# Shaping a minibinder against YbeY

YbeY is a bacterial endoribonuclease involved in ribosomal RNA maturation. The site considered here spans exposed strand edges, an aromatic patch and several charged residues.

Target sequence: MPSKNKLSLSVQYPDPRLKDSVPRPQLRRWVQAALLAPAELTIRFVDAEEGRSLNRDYRGKDYATNVLTFAYSEDQEEEDNGVTQADIILCTDVLEREAKEQNKTVVEHAAHLVVHGVLHAQGYDHEDDDEAAEMENLEIEILQALGWPNPYAVS

Starting binder, 69 residues: GKITLNKIPPSSEEISREDFDELERRVQEKLRSGSKYKTYSEAEKAVDAEALEEARKNARPRTFTLYWN

In silico complex, binder last:
Amino acid sequence: MPSKNKLSLSVQYPDPRLKDSVPRPQLRRWVQAALLAPAELTIRFVDAEEGRSLNRDYRGKDYATNVLTFAYSEDQEEEDNGVTQADIILCTDVLEREAKEQNKTVVEHAAHLVVHGVLHAQGYDHEDDDEAAEMENLEIEILQALGWPNPYAVS
Amino acid sequence: GKITLNKIPPSSEEISREDFDELERRVQEKLRSGSKYKTYSEAEKAVDAEALEEARKNARPRTFTLYWN
């Protein structure tokens, strides 16, 4: 009976450093685990130059950040019949730096940020403590089901 | 953090949005006999460029929410 949510996933590696360690089938597995509705998503791995350019062009901040999620759900009723649409941009330079700083593998850190971005794409938010706790608890549940530790644990 | 924007999405100008199966089908078609593409990487780059150009032709401003950490 239970069907997976329908997923159209495009994965782009203009920066190819993580292509071998975070390949498309693995990304599809992670995204599928986080879906609550049908989705059309793009995941793009960018270097610091493109990451900086995107952050500057859309946020006015002239530095690369770890993940940018573009959630296009505002017009769903007319165009997509409730299908989640988003672009999730991960900066490989920032991911590698943060993973090293946090004593995580880059794959573990990428899994967290991908799940985090997919939840944002579906409208989860951090605006108050109750919303933040709800989103974090769901992230933990999804990541643990995928075999990853709780990313919010302090050691 | 988040912000709501009305702009042309980056996927319309720099990021291709296509199904895995369709992208792979287009790459394999370019690798067929009689084509100028010799390697998978060459064909993949060409398909990506075509998909980007197709997206840019249809680009329209959209209202969307941008999230960051």

All structures and outcomes below were predicted by computation, and none was measured experimentally. Each round mutated the parent, meaning the best design so far. Mutated residues belong to the binder, and their contact partners to the target.

## Round 1

Aspartate went in place of Phe20, which rested against target Arg24, and tyrosine in place of Trp68, which lay on Arg59. Predicted affinity was neither clearly raised nor lowered, and the parent stayed.

Asp20 formed a salt bridge with Arg24, and Tyr68 still met Arg59. Binder Ser11 and Arg17 lost their bonds to Asp87, perhaps offsetting the new bridge.

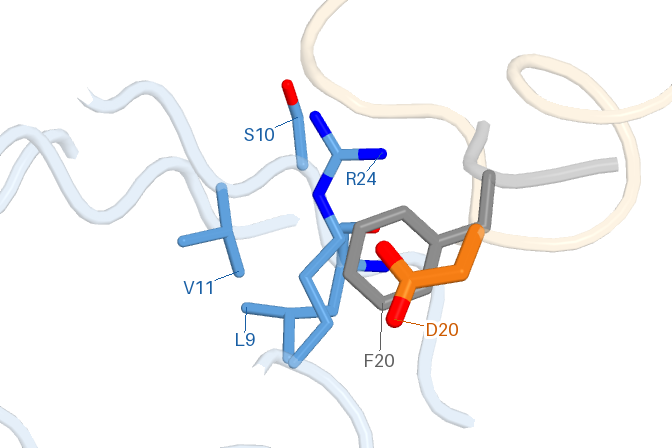
Aspartate (orange) in place of Phe20 (gray), near target Leu9 and Arg24 (blue). Throughout, dashed lines are the polar contacts of just the one model drawn; the text counts only contacts that most of the models share.

## Round 2

Asparagine went in place of Lys7, which touched Asp57 and Tyr58, and histidine in place of both Glu18, backbone-bonded to Ser10, and Leu66, nestled among target Tyr58, Arg59, Leu68 and Phe70. The binder was predicted to attach far less firmly.

No reliable pose emerged. Polar histidine plausibly suited the largely hydrophobic patch poorly.

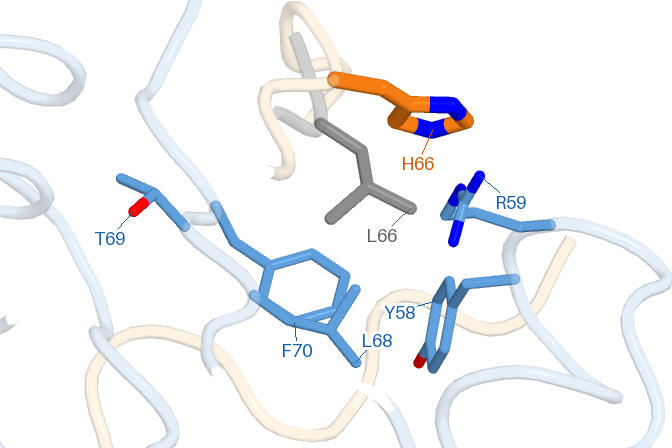
Histidine in place of Leu66, near target Tyr58, Leu68 and Phe70.

## Round 3

Tyrosine stood in place of Arg17, which paired with Asp87, and arginine in place of Tyr67, which lay against Thr69, Ala71 and His120. This variant was a weaker binder in prediction.

Its placement was uncertain, but losing either a charge pair or aromatic packing could explain the decline.

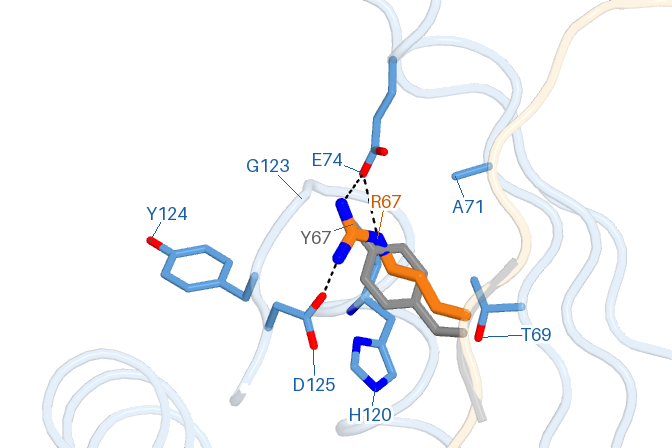
Arginine in place of Tyr67, near target Thr69, Ala71 and His120.

## Round 4

The mutations were valine in place of Arg17, the partner of Asp87, and glycine in place of Leu66 on the hydrophobic patch. The computed outcome was a steep decline.

The binder could not be placed reliably. Glycine probably left a cavity, and valine could offer no salt bridge.

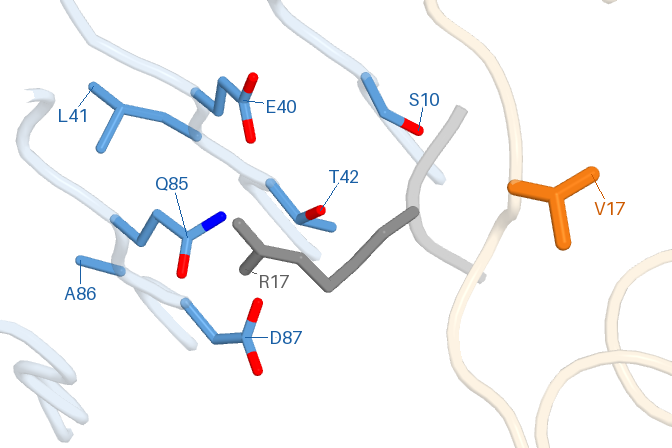
Valine in place of Arg17, overlaid on the parent's pose near target Glu40 and Asp87.

## Round 5

Glutamine went in place of Lys2, serine in place of Pro9, aspartate in place of Glu18 and phenylalanine in place of Leu66. The originals touched the Asp125–Glu127 loop, Tyr72, Ser10 and the hydrophobic patch, respectively. Modelled binding came out much weaker.

With no dependable pose, crowding by phenylalanine and loss of lysine's charge remained conjectures.

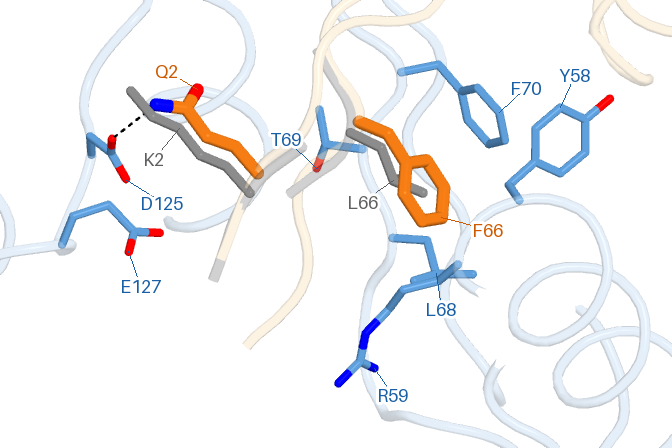
Phenylalanine in place of Leu66 and glutamine in place of Lys2, with target Phe70 and Asp125.

## Round 6

This round put phenylalanine in place of Leu5, glutamate in place of Pro9, valine in place of Phe20 and tryptophan in place of Phe64. Phe20 had touched Arg24, while the others together covered target Tyr58, Phe70 and Tyr72. Predicted affinity was sharply lowered.

The pose was unresolved; larger rings and an added charge may have disrupted the aromatic packing.

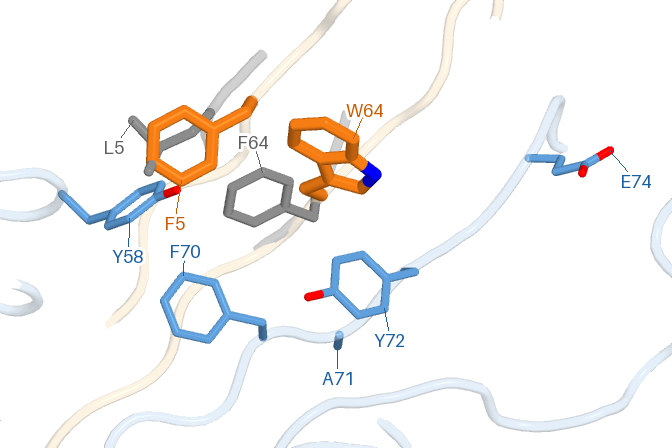
Tryptophan in place of Phe64 and phenylalanine in place of Leu5, near target Tyr58 and Tyr72.

## Round 7

Leucine went in place of Glu14, backbone-bonded to Arg44, and aspartate in place of Phe20, beside Arg24. The binder was expected to attach more firmly and became the parent.

Leu14 made no lasting contact, whereas Asp20 gained a salt bridge to Arg24 and a backbone hydrogen bond to Leu9. Since the same aspartate brought no net gain in round 1, the accompanying mutations probably mattered.

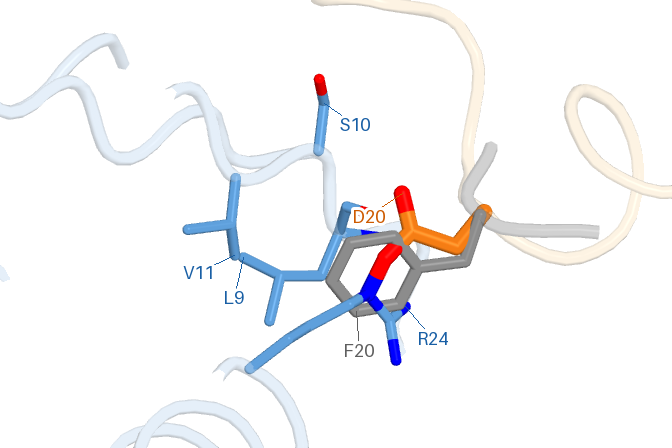
Aspartate in place of Phe20, near target Leu9 and Arg24.

## Round 8

Histidine stood in place of Leu5, on Tyr58; aspartate in place of both Glu13, near Asp87, and Glu18, grazing Leu9 and Ser10; and arginine in place of Tyr67, against Thr69, Ala71 and His120. The variant was a much weaker predicted binder.

No trustworthy pose resulted. Arg67, shared with round 3, was one suspect.

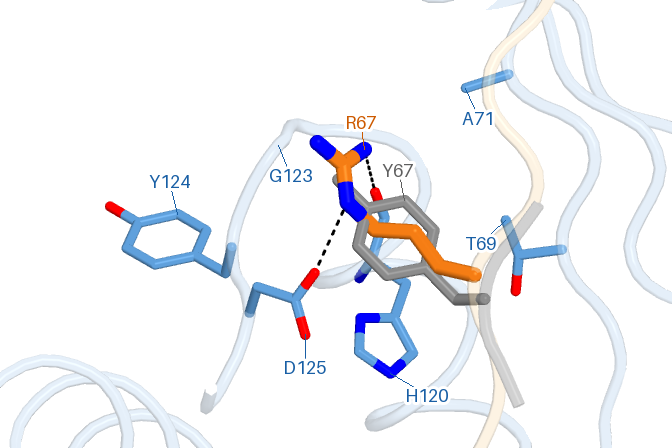
Arginine in place of Tyr67, near target Thr69 and His120.

## Round 9

Alanine went in place of both Arg17 and Asp20, the partners of Asp87 and Arg24; leucine in place of Asp19, on Ser8; and histidine in place of Phe64, on the aromatic patch. The outcome was a large predicted decline.

Placement was doubtful, but removing salt bridges while making an aromatic contact more polar was probably costly.

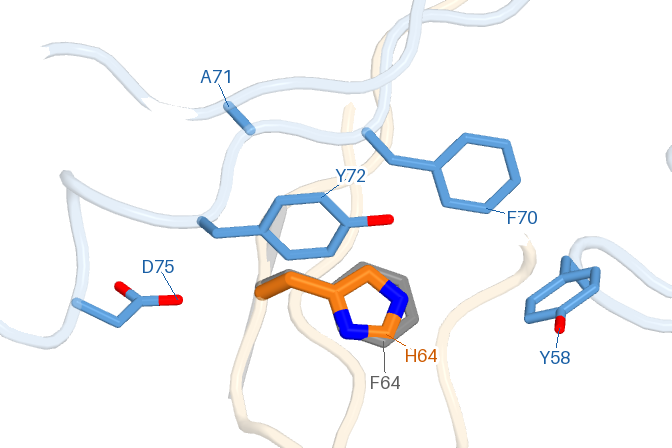
Histidine in place of Phe64, near target Tyr58, Phe70 and Tyr72.

## Round 10

Asparagine went in place of Lys2, threonine in place of Ser16, tyrosine in place of Arg17 and isoleucine in place of Leu66. Their respective partners had included Asp125, Ser10, Asp87 and Leu68. Computed binding came out weaker than the parent's.

Asn2 made hydrogen bonds instead of salt bridges, Thr16 met Ser8, Tyr17 lost Asp87, and Ile66 no longer reached Leu68. Any of these shifts could have contributed.

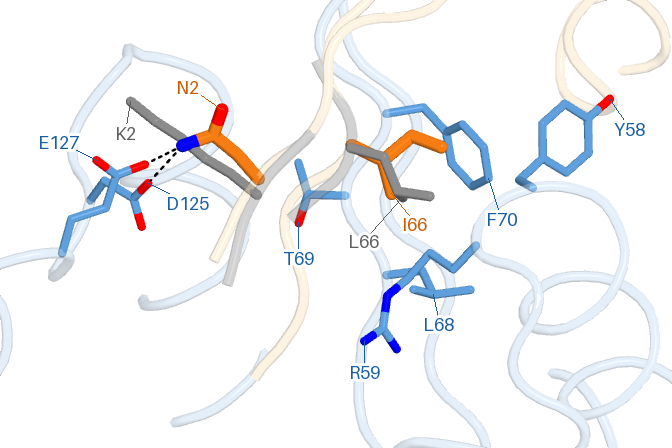
Isoleucine in place of Leu66 and asparagine in place of Lys2, with target Leu68 and Asp125.

## Round 11

Tryptophan stood in place of Leu5, methionine in place of Ile8 and phenylalanine in place of Leu66, all positions contacting target Tyr58. Modelled affinity was greatly lowered.

No pose was convincing, although excess bulk around that tyrosine seemed a reasonable explanation.

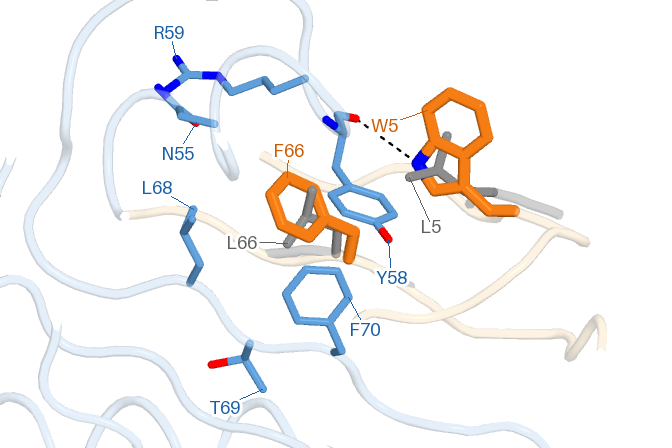
Phenylalanine in place of Leu66 and tryptophan in place of Leu5, near target Tyr58 and Phe70.

## Round 12

Glycine went in place of Arg17, which contacted Tyr72 and Asp87, and glutamine in place of Trp68, on Arg59. The binder was predicted to hold less firmly.

Gln68 still lay against Arg59 and added a hydrogen bond, while Gly17 only brushed Ser8. Losing arginine seemed the likelier cause, although binder Lys2 also lost its bridge to Asp125.

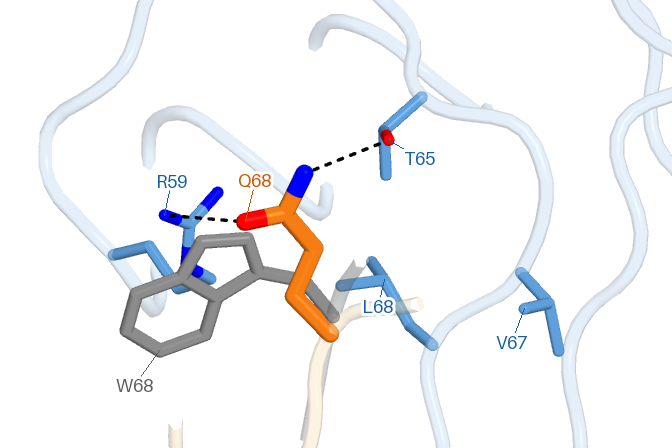
Glutamine in place of Trp68, near target Arg59.

## Round 13

Histidine went in place of Thr4, which had no stable contact; tryptophan in place of Ser12, which grazed Gln12 and Arg44; and methionine in place of Phe64, on the aromatic patch. The variant was predicted to bind about equally well and was not kept.

Trp12 settled against Arg44, Leu54, Asp87 and Ile89, but Met64 lost Tyr58. Gain and loss may have cancelled.

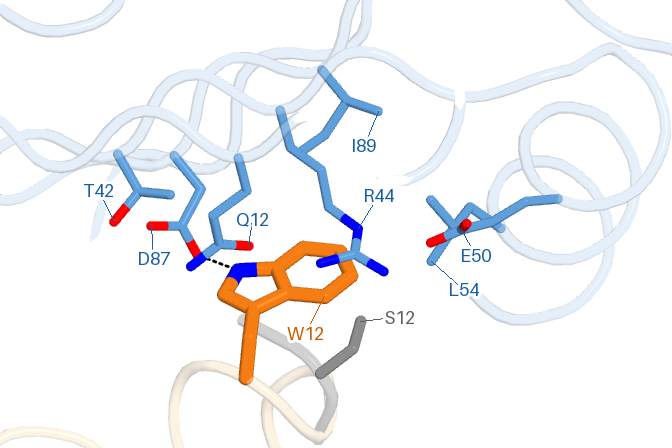
Tryptophan in place of Ser12, near target Arg44, Leu54 and Ile89.

## Round 14

Leucine went in place of Ile8, backbone-bonded to Tyr58; isoleucine in place of Glu18, skimming Leu9 and Ser10; and methionine in place of Asp20, bonded to Leu9 and Arg24. The predicted outcome was an improvement, and all three were carried forward.

Leu8 kept its bond, and the Ile18 backbone bonded to Ser10. Met20 retained the backbone bond and lay along Leu9, Arg24 and Arg28, suggesting that broader packing helped repay the lost salt bridge.

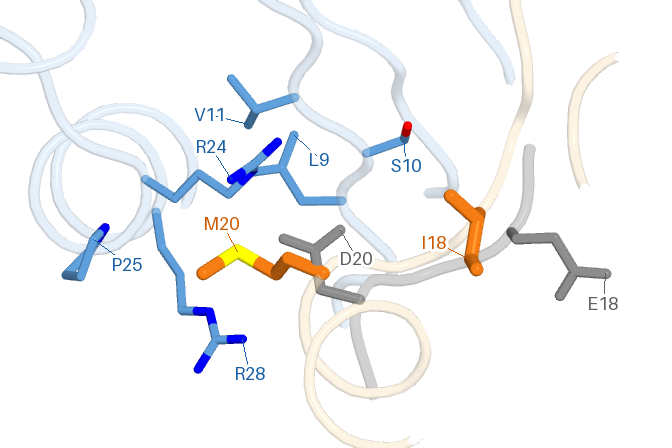
Methionine in place of Asp20 and isoleucine in place of Glu18, near target Ser10, Arg24 and Arg28.

## Round 15

Tyrosine stood in place of Ser16, which bonded to Ser10 and Gln12. At positions lacking steady contacts, lysine went in place of Arg26 and Arg56, and aspartate in place of Ser41. Modelled binding came out stronger, making this the parent.

Tyr16 rested on Gln12 and made backbone bonds to Gln12 and Thr42, while Asp41 paired with Lys19. Binder Ile15 and Arg17 also gained contacts, so a better-seated loop, the new charge pair, or both may have helped.

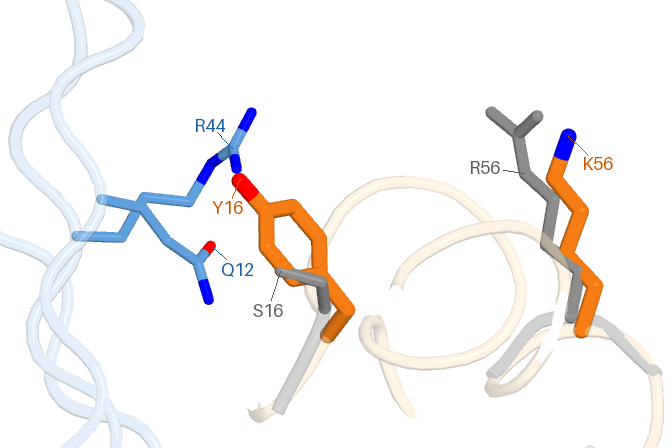
Tyrosine in place of Ser16 and lysine in place of Arg56, with target Gln12 and Arg44.

## Round 16

Asparagine went in place of Lys2, paired with Asp125; isoleucine in place of Leu5, on Tyr58; and leucine in place of Ile15 and Arg17, both touching Thr42 and Asp87. Predicted affinity was lowered.

Ile5 kept Tyr58, but Leu15 lost Thr42, Asn2 offered only hydrogen bonds, and Leu17 made glancing contacts. Dismantling arginine's polar network probably contributed.

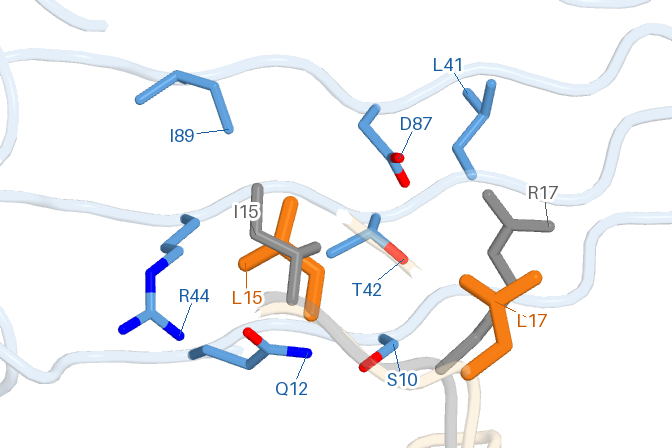
Leucine in place of Arg17 and Ile15, near target Thr42 and Asp87.

## The resulting design

The best design came from round 15 and combined mutations from rounds 7, 14 and 15. Its predicted binding was far better than the starting binder's, with a confidently modelled interface.

Final sequence: GKITLNKLPPSSELIYRIDMDELERKVQEKLRSGSKYKTYDEAEKAVDAEALEEAKKNARPRTFTLYWN

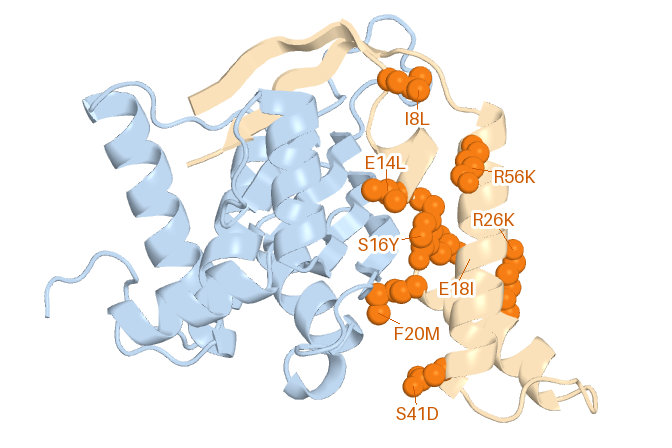
The final complex, with the target pale blue, the binder pale orange and changed side chains as orange spheres.

The predictions favored closely fitting hydrophobic side chains at binder Leu5, Phe64 and Leu66 around target Tyr58, with aromatic Tyr67 pairing along the strand at target Thr69. They also favored backbone hydrogen bonds from the binder loop carrying Tyr16 and Ile18, and a flexible, nonpolar Met20 beside target Leu9. Complementary charges completed the interface: binder Arg17, Lys2 and Asp41 faced target Asp87, Asp125 and Lys19, respectively.

Because mutations always came in groups, no single effect was isolated. Even so, every variant replacing binder Lys2, Leu5, Arg17, Leu66 or Tyr67 fared worse. The predictions therefore argued against removing those positive charges or that aromatic ring, and against making either leucine larger, polar or differently branched.